The surface in question, on a PepSY domain-containing protein from Thermoplasma, poses a mixed chemical problem. Its strands and loops expose nonpolar side chains close beside acidic and basic ones, so an antibody has to cover the greasy patches without stripping water from a charge that it cannot pair.

Target sequence: MERDEAISKITDDLKKRYSDLKFIGADSLKHDDTLKEYSIIVKYKVRNEDRATVYYFDESGKILRHFNL

Starting antibody Fv: VH: QVQLKQSGPGLVAPSQSLSITCTVSGFSLTSSDVSWVRQPPGKGLEWLGVIFTEDYALYNSALKSRLTISKDNSKSQVFLKMNSLQSEDTARYYCASDVGLLVPLAYWGQGTSVTVSA VL: DVLMTQSPLSLPVSLGDQASISCRSSQSLQTSNGKSFLEWYLQKPGQSPKLLIYKASNRFSGVPNRFSGSGSGTDFTLKISRVEAEDLGVYYCFQSLYDSFTFGGGTKLEIK

The predicted pose of the binder on its target:
Amino acid sequence: MERDEAISKITDDLKKRYSDLKFIGADSLKHDDTLKEYSIIVKYKVRNEDRATVYYFDESGKILRHFNL
Amino acid sequence: QVQLKQSGPGLVAPSQSLSITCTVSGFSLTSSDVSWVRQPPGKGLEWLGVIFTEDYALYNSALKSRLTISKDNSKSQVFLKMNSLQSEDTARYYCASDVGLLVPLAYWGQGTSVTVSA
Amino acid sequence: DVLMTQSPLSLPVSLGDQASISCRSSQSLQTSNGKSFLEWYLQKPGQSPKLLIYKASNRFSGVPNRFSGSGSGTDFTLKISRVEAEDLGVYYCFQSLYDSFTFGGGTKLEIK
Repeated sequence: MERDEAISKITDDLKKRYSDLKFIGADSLKHDDTLKEYSIIVKYKVRNEDRATVYYFDESGKILRHFNL
Repeated sequence: QVQLKQSGPGLVAPSQSLSITCTVSGFSLTSSDVSWVRQPPGKGLEWLGVIFTEDYALYNSALKSRLTISKDNSKSQVFLKMNSLQSEDTARYYCASDVGLLVPLAYWGQGTSVTVSA
Repeated sequence: DVLMTQSPLSLPVSLGDQASISCRSSQSLQTSNGKSFLEWYLQKPGQSPKLLIYKASNRFSGVPNRFSGSGSGTDFTLKISRVEAEDLGVYYCFQSLYDSFTFGGGTKLEIK
């Protein structure tokens, strides 16, 4: 999967939970060859508060899990 | 050979802060996550938090306001700081790492005993 | 938080017995790709915990094949086919799918 594809999926997922989402940026997309997973950290604002979340994807680009940092 | 070694104070006064250092060898903190876990005497394991390769941390929600996990990749060191200690914070504190692998808490330090007493 | 319930709390055995330890989670630990985010650890007396089983059923390096993990979703089992003295201690299950990550309460494997 590509970094821009991951960011798009994450933004869509976050917008389901936060109506006032403001995307700020993302780190590099990482791939773990052993787990066959991608991960990326995104940074954004909700209610004017800075937040960061790590998302994990399978090889097909499906969201597996995420954690608020 | 993978090793995690811990150092820090054994005795802490109530309301003071705890600082523990975990020094790792045999792997790189740039490719591995490190977690902190504690165990009160005679009780079970409690996960405290994890620091990711990008210096972001995730914390046990019940303790989040009192915890800071940080690291220095060049020194192979991970740091736990906990504020406002009380007697219930008496425990053995461990660091553990996935060592760039599939599995959380794959390798553990020997732990350090921390006693909070007046 | 995901509640991890282990049973029994104490499991007295004779050496050579089969042992079976249960872990139940309050939420499914299975992701869409079929993996369950459940680990098993053993803490022998006076020692740090050691990883036995990862992702419900995979033995970690150096773990004897008398240990096996099974289950998925919310119900997990660790089995020891023939208990040896070095297997005595407290067994913990652990989940890392949902924050905060959580351990089960432990199961003490001890001699009758």

Every structure and binding effect described here comes from computation, not experiment. Numbering runs sequentially along each chain. Antibody residues are labelled heavy or light, and unlabelled residues belong to the target. Each mutant is compared with the baseline, the best design up to that point.

At the start, heavy CDR-H2 covers I41, A52, V54, F67 and L69, and CDR-H3 reaches L35. Light CDR-L1 and CDR-L3 lie mainly against L64, R65 and F67.

## Mutant 1

Heavy E54->D + heavy A57->P + light L97->P + light F101->Y is predicted to impair binding. In the baseline, heavy E54 rests on I41, heavy A57 grazes L69, light L97 meets R65 and light F101 meets F67. The mutant has no reliable pose. The prolines may distort their loops, but no mutation can be singled out.

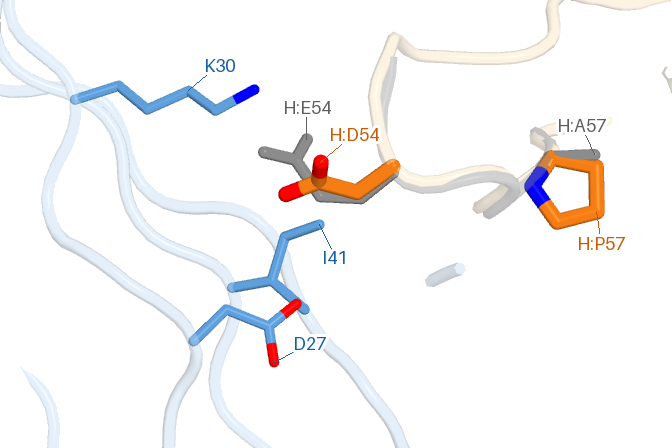
Heavy E54->D + heavy A57->P is overlaid on the baseline pose near D27, K30 and I41, with old side chains gray, new ones orange and target residues blue. Dashes in these pictures mark polar contacts in a single prediction; the discussion ignores those that don't recur across predictions.

## Mutant 2

Heavy L101->G is predicted to improve binding greatly. The CDR-H3 leucine has no stable contact, whereas the glycine backbone hydrogen-bonds to D32. Light K35 also settles against L35, although heavy F52 leaves V54 and heavy Y56 leaves K43. Removing the side chain probably lets the main chain approach the carboxylate. This mutant becomes the baseline.

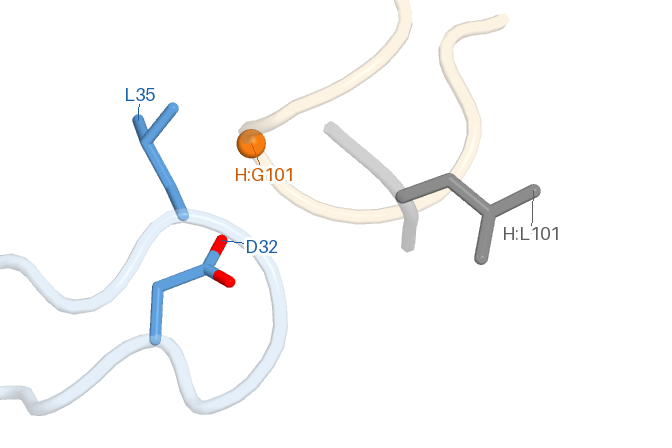
Heavy L101->G is shown with D32 and L35, the old binder overlaid on the new pose.

## Mutant 3

With heavy T53->S, predicted binding weakens. The CDR-H2 threonine hydrogen-bonds to K30, but the serine holds no lasting contact. The bond from heavy G101 to D32 and the light K35 packing on L35 also disappear. In this setting, threonine's methyl group may help orient the hydroxyl. The baseline stays.

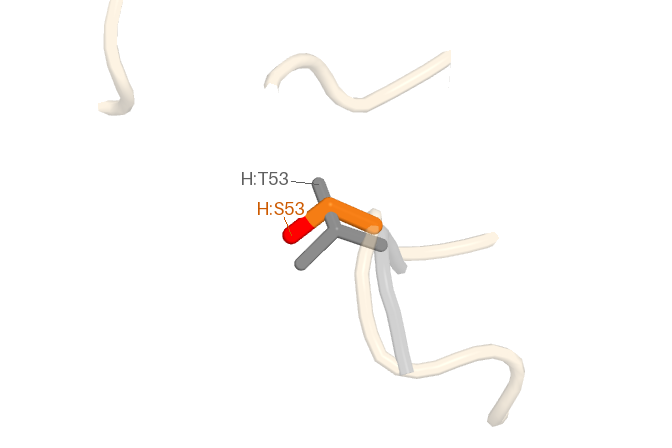
Heavy T53->S is shown with the old binder overlaid on the new pose and no target residue near enough to draw.

## Mutant 4

Heavy E54->D, now alone, is predicted to impair binding severely. The baseline glutamate lies against K30 and I41 and forms a salt bridge with K30; the aspartate mutant cannot be placed with confidence. Since the charge is the same, the missing methylene probably matters for both reach and packing.

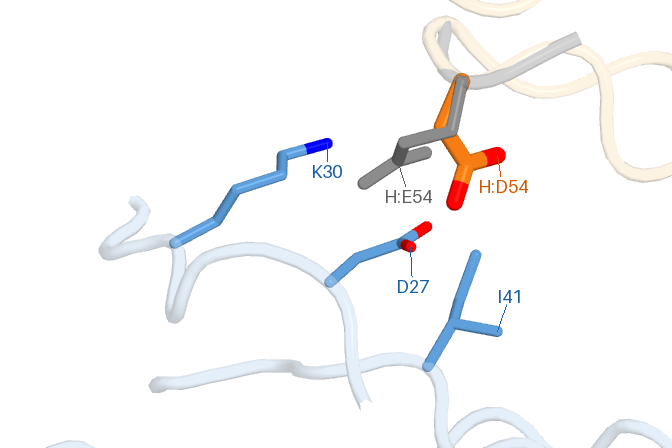
Heavy E54->D is overlaid on the baseline pose beside D27, K30 and I41.

## Mutant 5

A large loss of predicted binding follows heavy F52->Y + light N33->E. Heavy F52 normally sits on L69 and light N33 on L64, and no dependable pose remains. Either a hydroxyl on the nonpolar patch or a carboxylate near D58 and E59 could be responsible.

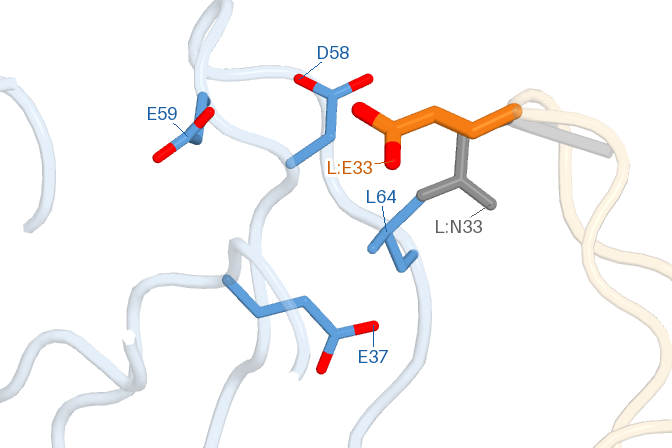
Light N33->E is overlaid on the baseline pose among E37, D58, E59 and L64.

## Mutant 6

Light S32->N is predicted to impair binding sharply. This CDR-L1 position trades packing against K62 for a hydrogen bond to the I63 backbone. The contacts do not explain so large a loss, though the site may favor a small side chain.

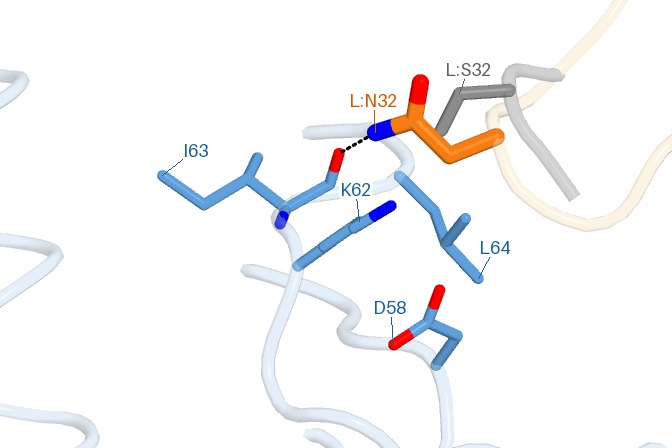
Light S32->N is shown with D58, K62, I63 and L64.

## Mutant 7

For heavy L58->F + heavy G101->E + light D99->N + light F101->L, predicted binding is much poorer, and the pose is uncertain. Heavy L58, light D99 and light F101 all contact F67 in the baseline, so that cluster is extensively remodelled. The glutamate also puts negative charge where glycine's backbone bonds to D32. Their shares of the loss are unknown.

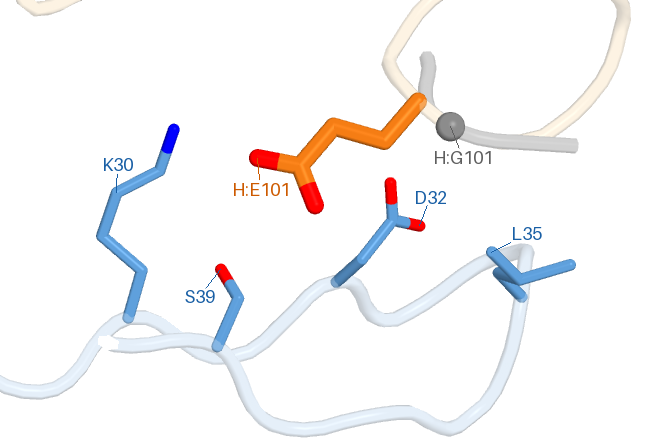
Heavy G101->E is overlaid on the baseline pose near K30, D32, L35 and S39.

## Mutant 8

Light D99->R is predicted to impair binding. The CDR-L3 arginine still leans on F67, as aspartate does, and adds a hydrogen bond to the N68 backbone. These contacts leave the decline unexplained, and aspartate is retained.

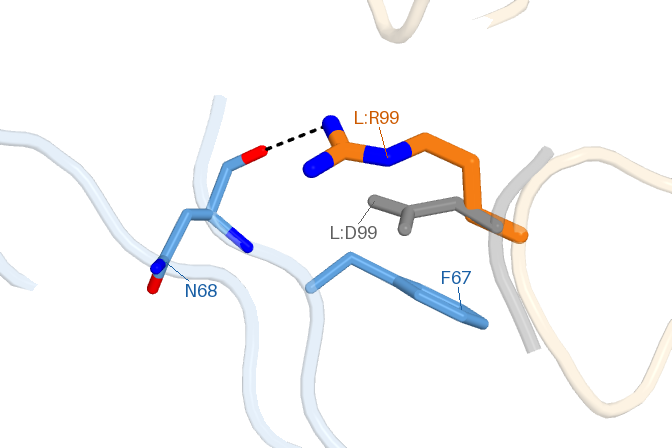
Light D99->R is shown beside F67 and N68.

## Mutant 9

Heavy Y56->N + heavy L58->A brings a steep fall in predicted binding. The tyrosine spans I41, A52 and L69, and the leucine covers F67. With both shortened, no convincing pose emerges, plausibly because CDR-H2 loses much of its nonpolar surface.

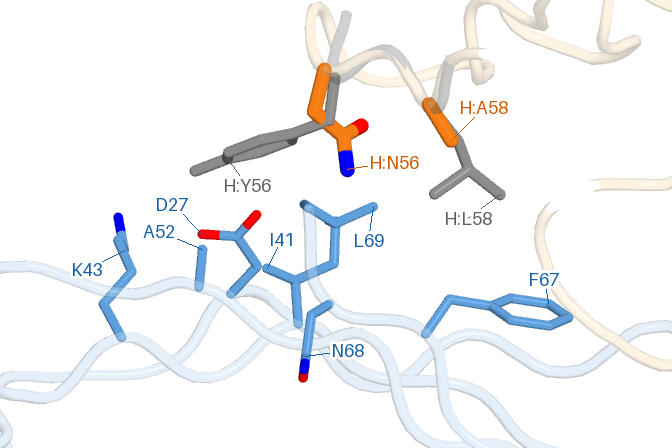
Heavy Y56->N + heavy L58->A is overlaid on the baseline pose near I41, K43, A52, F67 and L69.

## Mutant 10

Heavy E54->P + light S32->K is predicted to impair binding heavily. Proline keeps the I41 contact but gives up K30 and the salt bridge, while the lysine leaves K62 and only brushes I63. Heavy Y56 regains K43, but the heavy G101 bond to D32 and light-chain packing on L64 and L35 are lost. Both positions are sensitive on their own, so both may contribute.

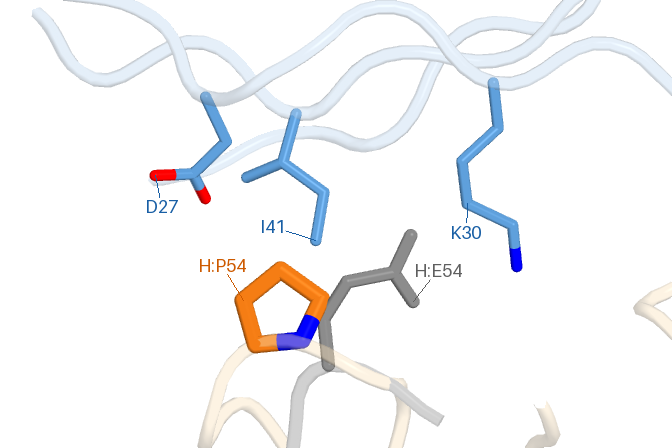
Heavy E54->P is shown with D27, K30 and I41.

## Mutant 11

Predicted binding drops far below the baseline with heavy T53->Y + light T31->I. The original threonines hydrogen-bond to K30 and rest on L64, respectively. The mutant's pose is unresolved, so crowding by the larger replacements is only a possibility.

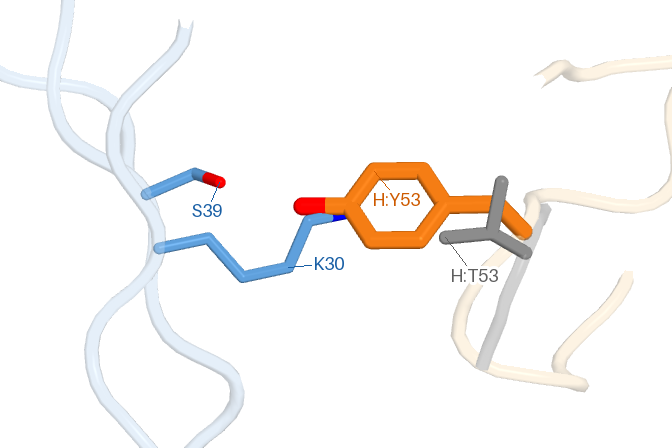
Heavy T53->Y is overlaid on the baseline pose near K30 and S39.

## Mutant 12

Light K55->A + light S96->D is predicted to impair binding substantially. The CDR-L2 lysine's faint contact with L35 vanishes, and the aspartate skims F67 just as serine does. Elsewhere, heavy G101 releases D32 and light K35 releases L35. The damage may therefore be indirect, through a shift of neighboring loops.

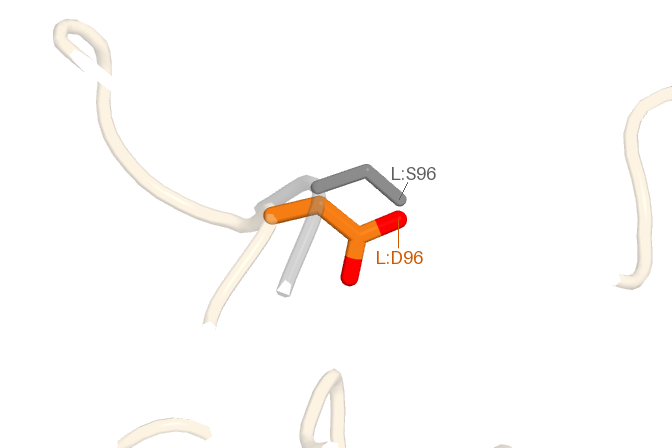
Light S96->D is shown with no target residue near enough to draw.

## Mutant 13

Heavy V103->L + light S96->T is predicted to improve binding. Light T96 replaces a glancing F67 contact with backbone and side-chain hydrogen bonds to R65. Heavy L103 lightly touches D32, L35 and R65, where valine has no consistent contact. Heavy D33 gains a salt bridge with K30, and heavy E54 shifts its packing from K30 to D27.

There are costs: heavy G101 loses its D32 bond, heavy L102 leaves T34, and heavy D98 comes near the like-charged D32. The new pairing of R65 and K30 probably outweighs them. Both mutations enter the baseline.

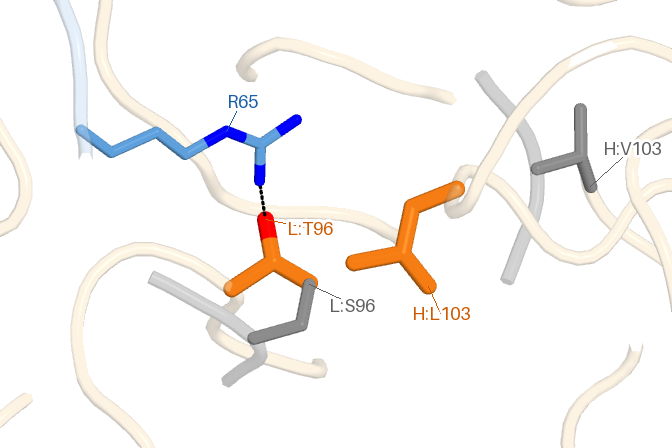
Light S96->T + heavy V103->L is shown with R65.

## Mutant 14

Heavy L58->N + heavy G101->D + heavy L102->I + light T31->S greatly weakens predicted binding, leaving no trustworthy pose. In the baseline, heavy L58 covers F67 and L69, heavy G101 grazes D32, heavy L102 meets the target's Y56, and light T31 packs and hydrogen-bonds at L64. Lost nonpolar cover and another acid near D32 are plausible causes.

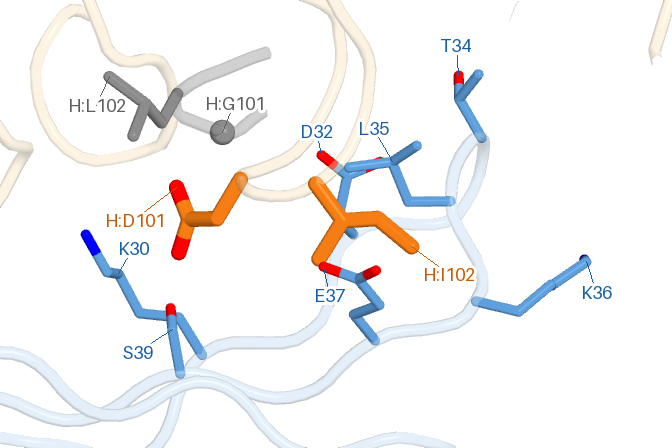
Heavy L102->I + heavy G101->D is overlaid on the baseline pose near D32, T34, L35 and E37.

## Mutant 15

Light S32->D + light N33->Q + light T96->N + light D99->S is predicted to impair binding. Light S32 now bonds to the I63 backbone, and aspartate loses that contact. Glutamine takes it over and meets K62, but abandons the D58 hydrogen bond and L64 packing of light N33.

Light N96 preserves the R65 bonds, while light S99 scarcely reaches F67. Heavy L102 gains D32, L35 and E37 as light F37 leaves E37. The CDR-L1 rearrangement is a possible, though unisolated, cause.

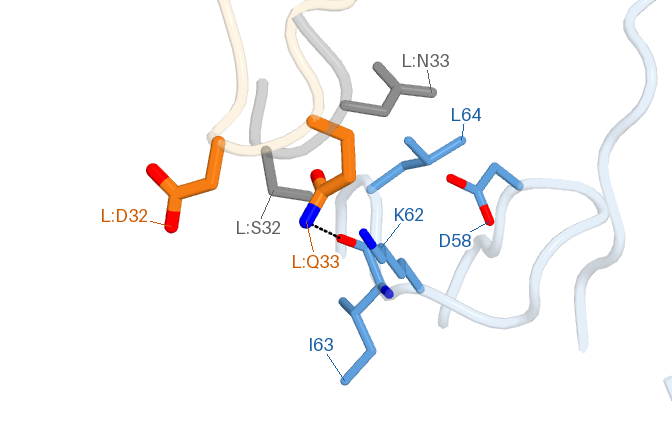
Light N33->Q + light S32->D is shown with D58, K62, I63 and L64.

## Mutant 16

Predicted binding improves with heavy T53->S + heavy V99->D + heavy L102->G + light F37->Y. Light Y37 keeps the ring against E37 and R65, gives up L64, and hydrogen-bonds to E37 through a hydroxyl that phenylalanine lacks. Heavy G102 exchanges packing on the target's Y56 for a backbone bond to D32, echoing the earlier glycine mutation.

Heavy D99 bonds to T34, where valine has no firm contact, and replaces heavy D98 as the like charge near D32. Heavy L103 takes over L35 from heavy P104. Heavy S53 keeps the K30 bond this time, suggesting that serine's effect depends on its surroundings. All four mutations are carried forward, with the credit undivided.

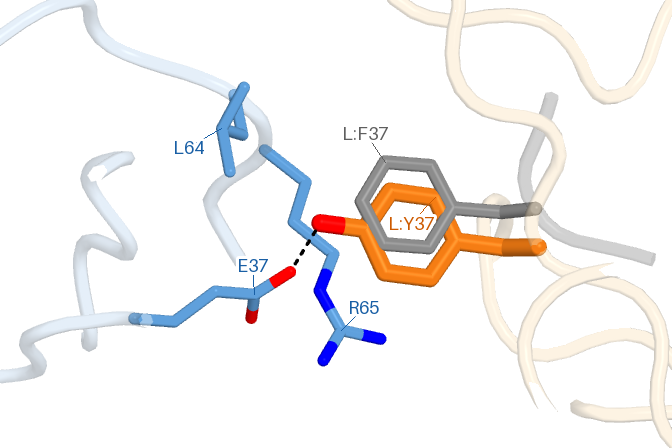
Light F37->Y is shown with E37, L64 and R65.

## Mutant 17

Heavy S53->A + heavy Y56->V + heavy L103->H + light F101->Y is predicted to impair binding greatly. Alanine cannot hydrogen-bond to K30, and valine keeps L69 but uncovers I41, K43 and A52. Histidine only skims T34, forfeiting leucine's L35 packing and backbone bond to D32. Light Y101 stays on F67.

The heavy D33 salt bridge and the light S32 bond to I63 also break. New light-chain contacts with L35 and R65, and relief of the repulsion at heavy D99, apparently fail to compensate.

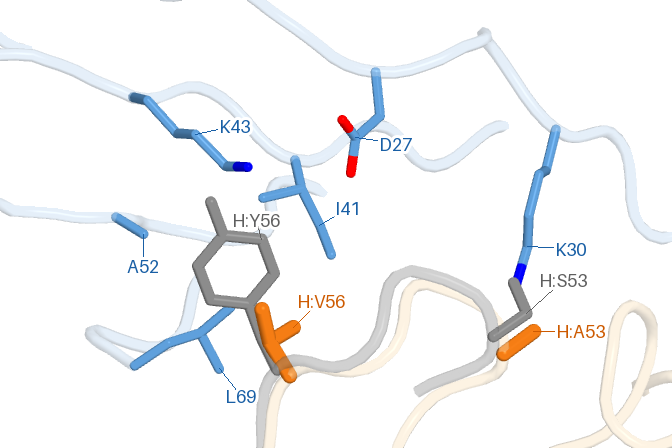
Heavy Y56->V + heavy S53->A is shown with K30, I41, K43, A52 and L69.

## What the predictions favor

Mutant 16 is the best design, with a confidently modelled interface and far better predicted binding than the start. It carries heavy T53->S + heavy V99->D + heavy L101->G + heavy L102->G + heavy V103->L + light F37->Y + light S96->T.

Final sequence: VH: QVQLKQSGPGLVAPSQSLSITCTVSGFSLTSSDVSWVRQPPGKGLEWLGVIFSEDYALYNSALKSRLTISKDNSKSQVFLKMNSLQSEDTARYYCASDDGGGLPLAYWGQGTSVTVSA VL: DVLMTQSPLSLPVSLGDQASISCRSSQSLQTSNGKSYLEWYLQKPGQSPKLLIYKASNRFSGVPNRFSGSGSGTDFTLKISRVEAEDLGVYYCFQTLYDSFTFGGGTKLEIK

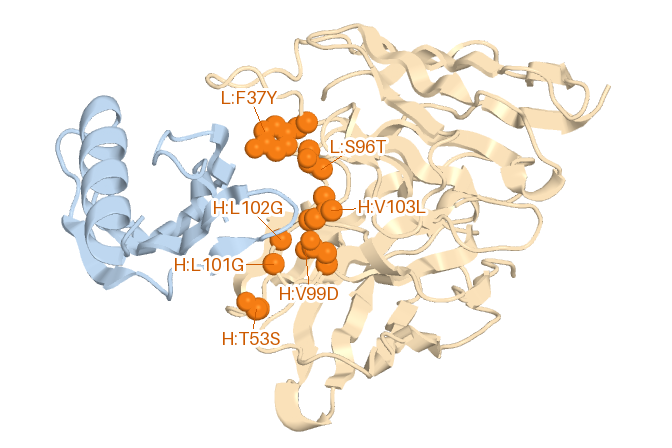
The final complex is shown with the target pale blue, the binder pale orange and side chains that differ from the start as orange spheres.

The predictions favor broad nonpolar cover of I41, A52, F67 and L69 by heavy F52, heavy Y56, heavy L58 and light F101. K30 suits a hydroxyl at heavy 53 and carboxylates at heavy 33 and 54, with glutamate's length at 54. Around D32, they favor a glycine-rich CDR-H3 that offers backbone hydrogen bonds, with heavy L103 covering L35.

On the light side, compact polar residues at 31 to 33 fit D58, I63 and L64. Light Y37 and light K55 pair with E37, and light T96 bonds to R65.

The predictions argue against shortening heavy E54 or enlarging light S32 and, less certainly, against shrinking heavy Y56 or heavy L58 or placing an acid at heavy 101. An added hydrogen bond does not by itself ensure better predicted binding.